Shaping a minibinder against a Roadblock/LAMTOR2 domain

An arginine sits on a loop of our target, where a helix of the binder ends and its backbone comes within hydrogen-bonding reach. The target is a Roadblock/LAMTOR2 domain-containing protein from Saprolegniaceae, possibly just one domain of it, and the binder is a helical protein of 83 residues. Every structure and effect here comes from computed predictions, and none is measured.

Target: MAVSSWDEASLPWAKFVEDLRVTGSHGPMFAGIIVFNPQGTVLHEEGWFNTTDAASKAALFAASTDDAMAISTIALGSDAFQVVRNDFGNLGAVGRHQRTGLLTQRSRIGVVATVIAWPHRLTTTWATMEAFGHRLRSAS

Starting binder: MKESEEEEEREERIRKAINKMQEAVLELIWEGILGKEDGKLSKKEFKKYKKELRKKFKQYLKINKEIVKKYFDKNMEIIKKFQ

A model of the two together, with the target as the first chain:
Amino acid sequence: MAVSSWDEASLPWAKFVEDLRVTGSHGPMFAGIIVFNPQGTVLHEEGWFNTTDAASKAALFAASTDDAMAISTIALGSDAFQVVRNDFGNLGAVGRHQRTGLLTQRSRIGVVATVIAWPHRLTTTWATMEAFGHRLRSAS
Amino acid sequence: MKESEEEEEREERIRKAINKMQEAVLELIWEGILGKEDGKLSKKEFKKYKKELRKKFKQYLKINKEIVKKYFDKNMEIIKKFQ
Repeated sequence: MAVSSWDEASLPWAKFVEDLRVTGSHGPMFAGIIVFNPQGTVLHEEGWFNTTDAASKAALFAASTDDAMAISTIALGSDAFQVVRNDFGNLGAVGRHQRTGLLTQRSRIGVVATVIAWPHRLTTTWATMEAFGHRLRSAS
Repeated sequence: MKESEEEEEREERIRKAINKMQEAVLELIWEGILGKEDGKLSKKEFKKYKKELRKKFKQYLKINKEIVKKYFDKNMEIIKKFQ
């Protein structure tokens, strides 16, 4: 059994993140996954987020926890992600210059954000993220 | 008591309508705009998507006309950025 890098406080996240490791007909559904605790500390990152700078991750967390829902653009990954949907921190956004999407789910124990790249279908990935978010908020 | 519950139900219907309208806009951008080879809309395509979005938003007018018009205009400005 491989030793997880998750500490004891992050054990629920290891289980939830595994639900996002879905493979479709075009490969892994999510090109990147990042998990923040409620204070904005990165607990986990993989894929697309491995090359993303700290300021971009902080901007993402700030947008995902903005109770005023006023943030409309996120500088992330050398692009400006246009926020289209914000449901109390549950974001749906698209890159202005890249064929990438950003979906997030907020809970009491933190924020999970995922990146979707073309040609994955946004409607399918959206439904998966919404179901994931429901399970996350119900369990925490 | 009953008035408070009715107000909460009305506010929830408005929130759900906003979310559904925003989902329709995300789908339009992702499937309709970003799926194109150059990722841009011609004038003809823009008019077509404007009509499609207006039709999808029309069902929510009875819930709150002002909110529907606000989000339609906001999202049309977003879509214009892809022309």

That arginine is target R99. The binder's first helix lies across the target's strands, near V84 and V94, and reaches the helix bearing L122 and W126. Its third helix meets target Q82 and R96. We compare each swap with the working design, the best so far, beginning with the starting binder.

Design 1. We begin with I29→V, in the first helix, where isoleucine rests against target V94. Predicted binding is essentially unchanged. Valine still reaches V94, so the extra carbon seems dispensable. A tie does not replace the working design, and isoleucine stays.

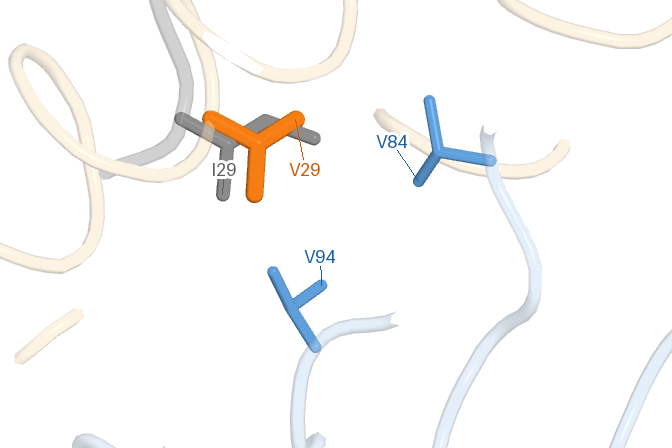
I29→V near target V84 and V94, with the old side chain gray, the new one orange and target residues blue. These views use one predicted model apiece and draw its polar contacts as dashes; the text goes by what most predictions agree on, which may be fewer bonds.

Design 2. One turn earlier, L26→N replaces a leucine nestled among target V84, G92, L122 and W126. Computed binding goes down sharply, and the model cannot place the binder reliably. Asparagine is close to leucine in size, but its amide probably pays to shed water on this greasy surface. We keep leucine.

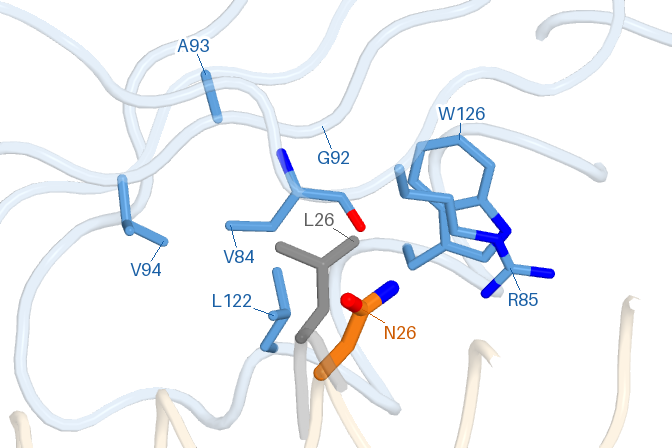
L26→N among target V84, G92, L122 and W126.

Design 3. In the third helix, I78→M changes a residue that leans on target Q82. The modelled interaction holds steady. Methionine keeps Q82 and also reaches target V84, perhaps offsetting the added contact with the cost of ordering a flexible chain. Isoleucine remains.

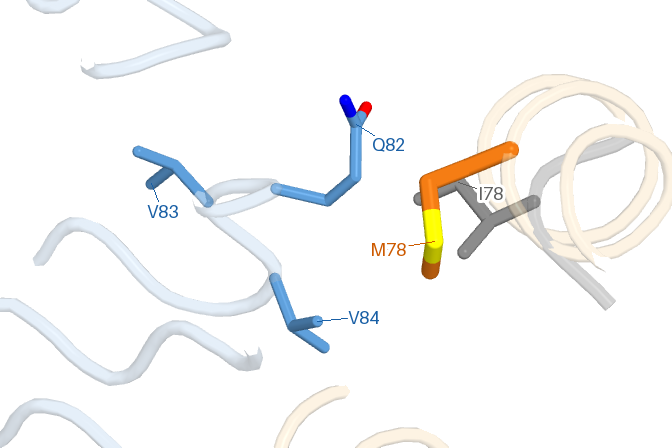
I78→M beside target Q82, V83 and V84.

Design 4. Next is E31→P, at a first-helix glutamate that forms a salt bridge with target R121. Predicted binding is weaker. Proline makes no lasting contact with the target, and binder L26 loses touch with target G92. The missing charge pair is a likely cause, and proline may also strain the helix. We drop the swap.

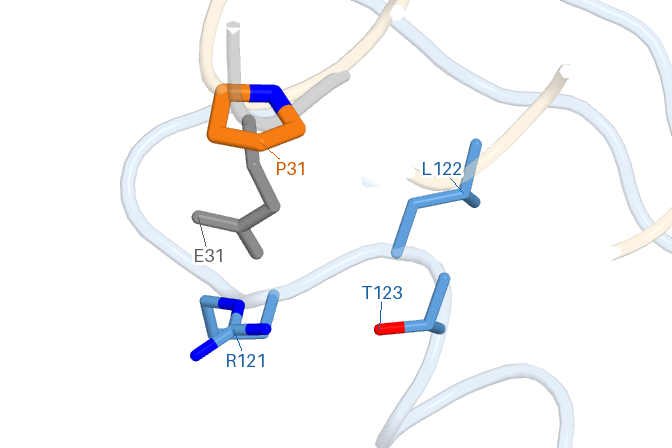
E31→P near target R121, L122 and T123.

Design 5. K36→M takes us into the loop after the first helix, where the lysine's backbone hydrogen-bonds to target R99. The swap is expected to hurt badly, and no trustworthy pose emerges. Methionine has the same backbone, so the contacts do not explain this. Lysine might support the loop's shape, and we retain it.

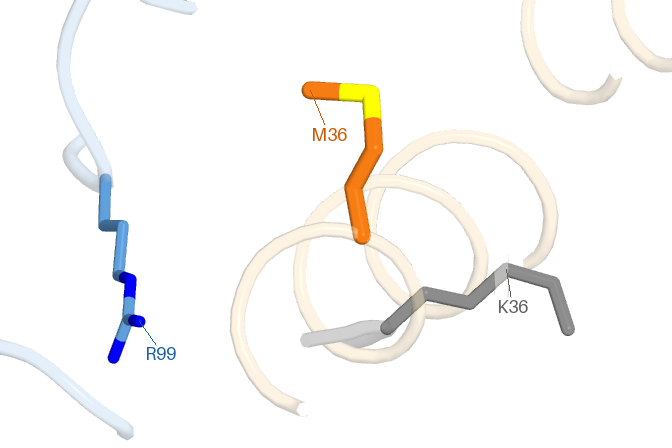
K36→M beside target R99.

Design 6. Now consider W30→L. This first-helix tryptophan fills a pocket lined by target R99, T100, G101, I116, A117, W118, R121 and L122, and hydrogen-bonds to the backbone of target H120. The modelled interaction gets far weaker, with no dependable placement of the binder. Leucine probably leaves much of the pocket empty, and its side chain cannot donate that bond. Tryptophan stays.

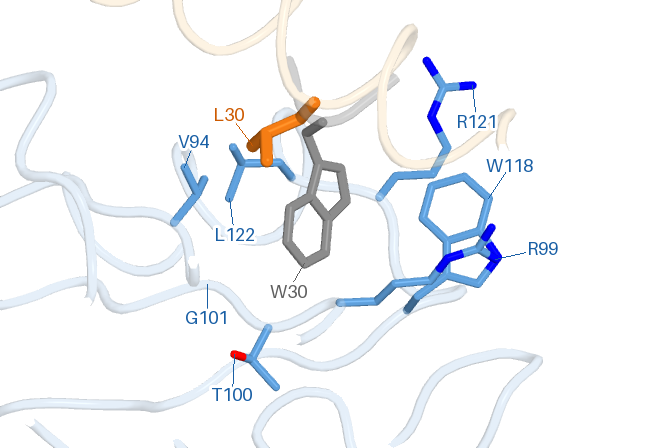
W30→L, laid onto the earlier design's pose, near target R99, G101, W118 and L122.

Design 7. With E31→L we revisit the salt-bridge partner of target R121. The change is computed to be unfavorable. Leucine lies against target W118 and R121, but the charge pair is gone, as are the hydrogen bonds from binder K36 and K81. Since leucine suits a helix well, the lost charge looks like the explanation it shares with proline. We keep glutamate.

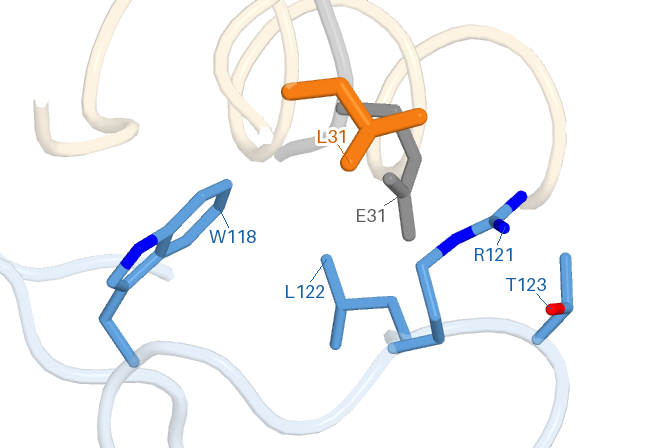
E31→L near target W118 and R121.

Design 8. Back in the loop, E37→A trims another residue whose backbone hydrogen-bonds to target R99. Computed binding falls steeply, and the binder's position becomes uncertain. Alanine could make the same bond, so the reason is unclear. An acid may be useful near the arginine, or may steady the loop. We leave it in place.

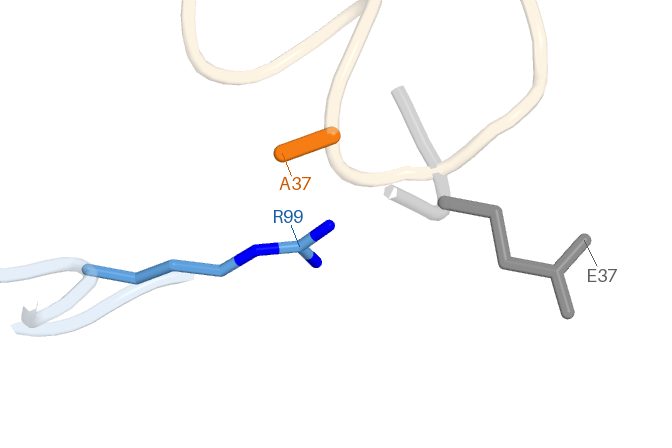
E37→A, laid onto the earlier design's pose, beside target R99.

Design 9. Q22→Y alters a first-helix glutamine that touches target R85 and hydrogen-bonds to the backbone of target V84. Predicted binding stays about level. The ring lies against V84 and R85, while the contacts around target R99 rearrange. Packing may compensate for the lost bond, but glutamine remains in the working design.

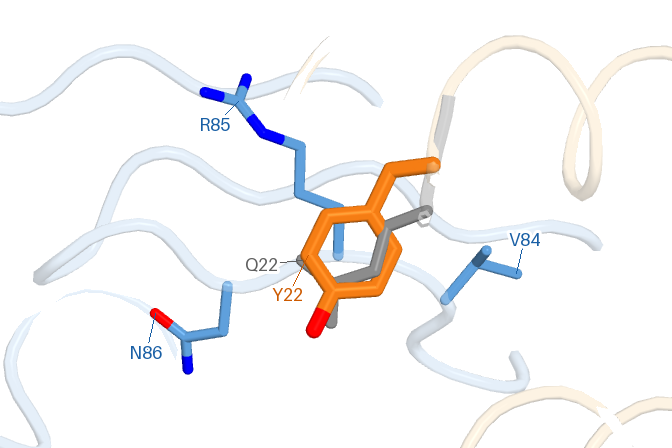
Q22→Y beside target V84, R85 and N86.

Design 10. In the third helix, K81→Y replaces a lysine that hydrogen-bonds to target Q82 and lies against the like-charged target R96. The swap is computed to be roughly neutral. Tyrosine touches both residues, so relief from repulsion may balance the missing hydrogen bond. We stay with lysine.

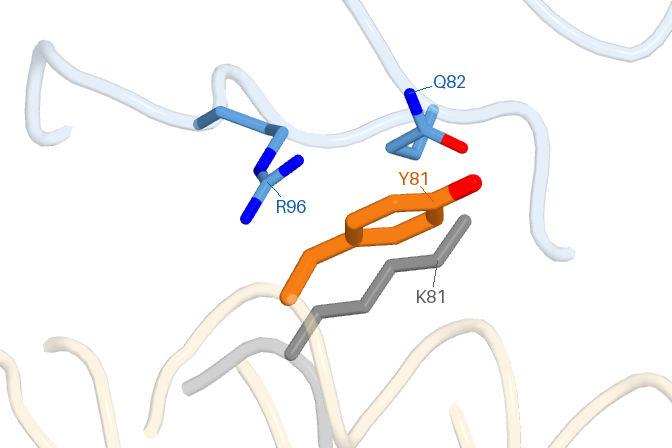
K81→Y beside target Q82 and R96.

Design 11. I78→K puts a charge where isoleucine meets target Q82. Predicted binding is much weaker. Lysine finds no stable partner and the binder shifts, losing the E31 salt bridge and the hydrogen bonds from Q22 and L34. Given that methionine is tolerated, this position appears to need a nonpolar side chain. We discard the swap.

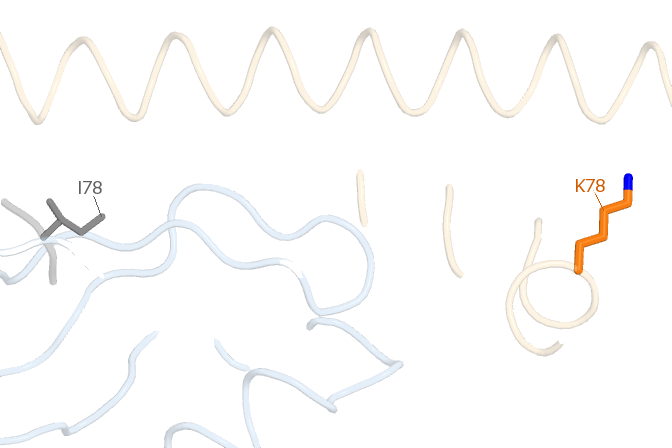
I78→K, with the old binder laid onto the new pose and no target residue close enough to draw.

Design 12. W30→Y offers a different aromatic ring to the pocket where tryptophan touches target W118 and L122 and bonds to the H120 backbone. Computed binding drops a long way, leaving no credible pose. Taken with leucine, this suggests that the pocket selects tryptophan's broad double ring and the placement of its NH. We hold on to tryptophan.

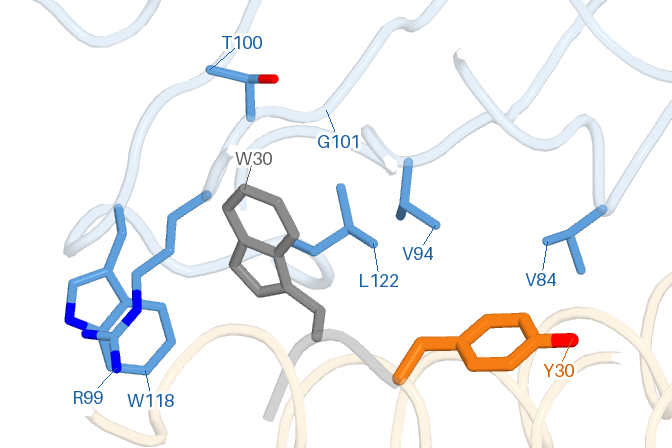
W30→Y, laid onto the earlier design's pose, near target R99, G101, W118 and L122.

Design 13. N75→F changes a third-helix asparagine that only grazes target V84. The modelled interaction gets stronger. Phenylalanine settles against V84 and binder K74 now meets target I71, although Q22 loses its backbone hydrogen bond. Covering the valine with a nonpolar group probably accounts for the gain. This becomes the working design.

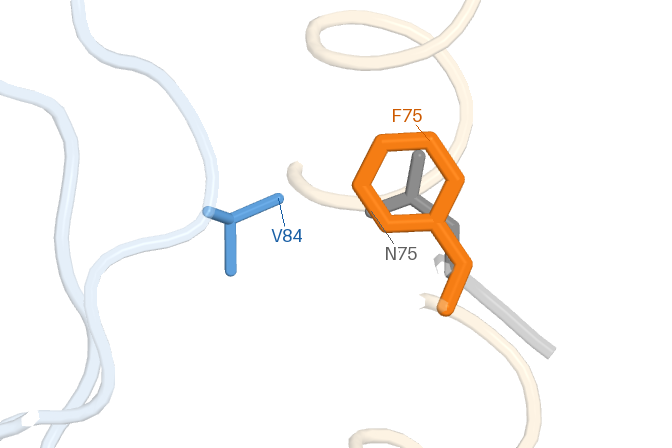
N75→F beside target V84.

Design 14. F75→I exchanges that ring on target V84 for a branched side chain. Computed binding hardly moves. Isoleucine also covers V84, which now gains contact with binder I78 and a backbone hydrogen bond from binder Y71. Nonpolar coverage seems to matter more than aromaticity. Phenylalanine carries forward.

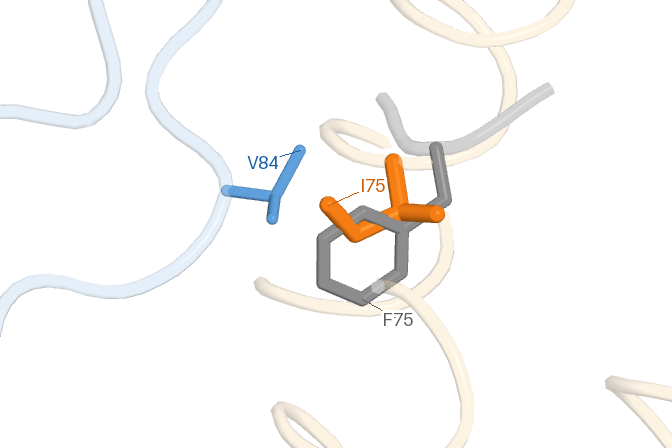
F75→I beside target V84.

Design 15. E31→D shortens the glutamate, which in the working design touches target W118 and R121 and pairs with the latter's charge. Predicted binding is about the same. Aspartate gives up the packing but preserves the salt bridge, supporting the idea that charge is what counts here. Glutamate stays.

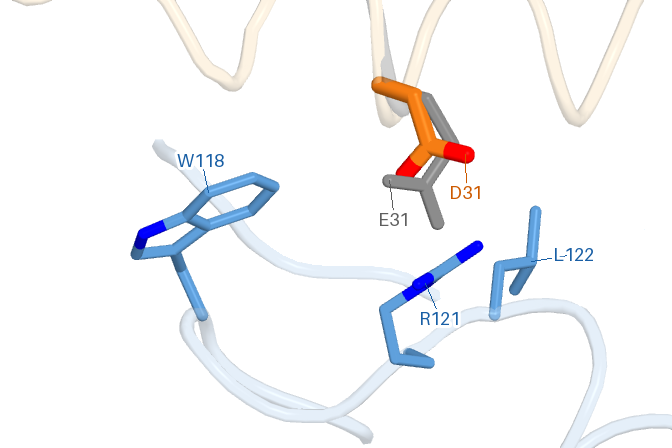
E31→D near target W118, R121 and L122.

Design 16. Q22→K replaces the glutamine now resting on target R85. This swap is expected to hurt. Lysine keeps that contact and forms a salt bridge with target D87, but binder R15 loses its own bridge to D87, and contacts with target G92 and I71 disappear. Where neutral tyrosine is tolerated, a positive charge may simply compete with R15 while crowding R85. We keep glutamine.

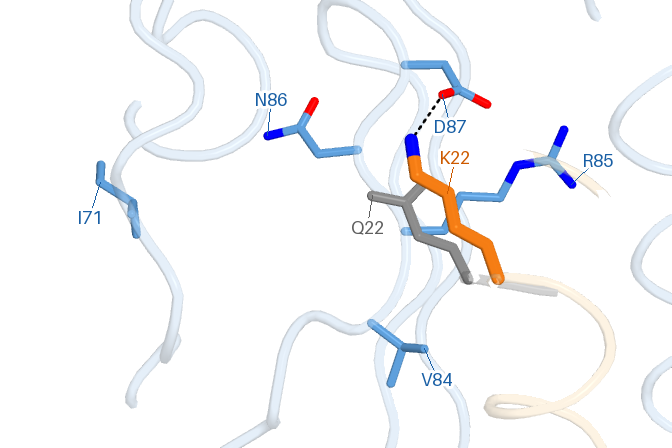
Q22→K near target V84, R85, N86 and D87.

Design 17. I29→Y enlarges the residue that sits on target V94. The result is computed to be strongly unfavorable. Tyrosine holds no consistent target contact, neighboring binder W30 loses target R99, and the R15 salt bridge goes too. Since valine fits, the ring is probably too bulky for this space. Isoleucine is retained.

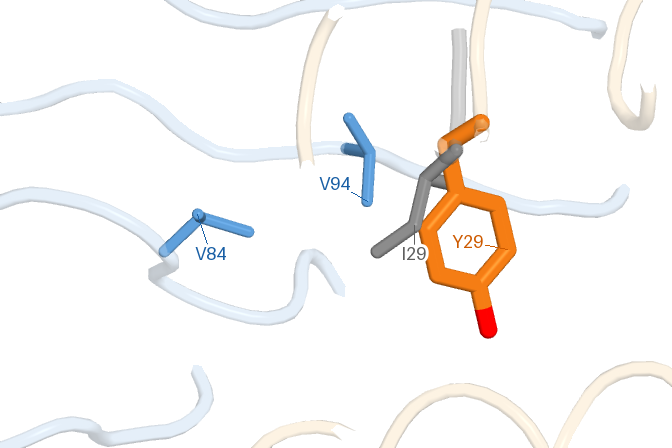
I29→Y near target V84 and V94.

Design 18. E27→V changes a first-helix glutamate that now just brushes target L122 and T123. The modelled interaction shows no clear change. Valine makes contact with T123, but this spot is probably too peripheral to reward it. The working design stands.

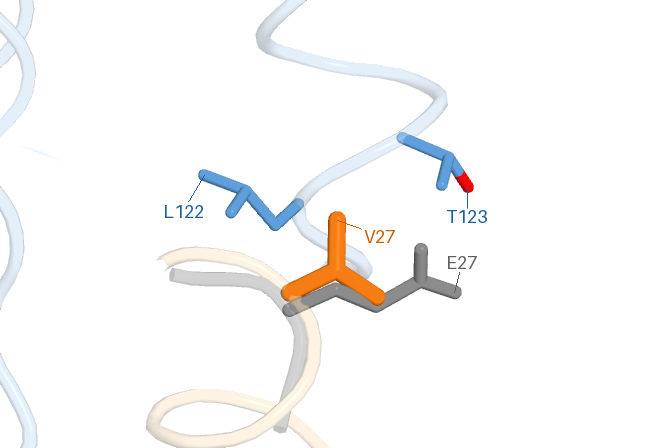
E27→V beside target L122 and T123.

Design 19. F82→W enlarges a phenylalanine in the binder's third helix that lies against target R96. Predicted binding is stronger. Tryptophan keeps R96, extends to target Q82 and V94, and hydrogen-bonds to the R96 backbone. The wider ring and its NH donor probably both contribute. We adopt the swap.

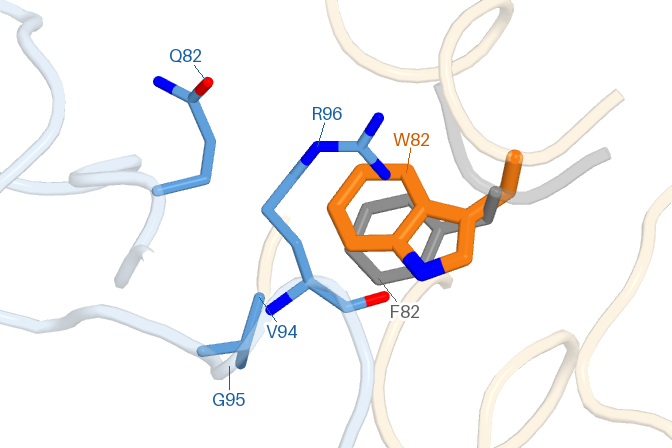
F82→W among target Q82, V94, G95 and R96.

The best design overall therefore carries N75→F + F82→W. Its predicted binding is far stronger than that of the starting binder, and its interface is modelled with confidence.

Final binder: MKESEEEEEREERIRKAINKMQEAVLELIWEGILGKEDGKLSKKEFKKYKKELRKKFKQYLKINKEIVKKYFDKFMEIIKKWQ

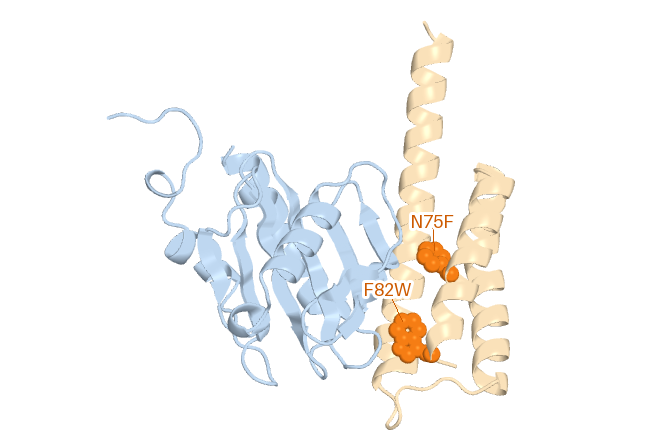
The whole final complex, with the target pale blue, the binder pale orange and the side chains that differ from the start as orange spheres.

So what does this target want? On the binder's first helix, the predictions favor tryptophan at 30, in the pocket by target W118, and leucine at 26, against target L122 and W126. They favor a compact aliphatic residue at 29 over target V94, and an acid at 31 facing target R121. In the loop by target R99, they favor keeping K36 and E37, for reasons still unclear.

On the third helix, the predictions favor a nonpolar side chain at 75 to cover target V84, another at 78 against target Q82, and tryptophan at 82 beside target R96. Binder positions 27 and 81 tolerate the swaps tried, and 22 accepts tyrosine. The changes computed to hurt, and so to avoid, are a smaller side chain at 30, a polar amide at 26, a bulky ring at 29, loss of the acid at 31, and lysine at 22 or 78.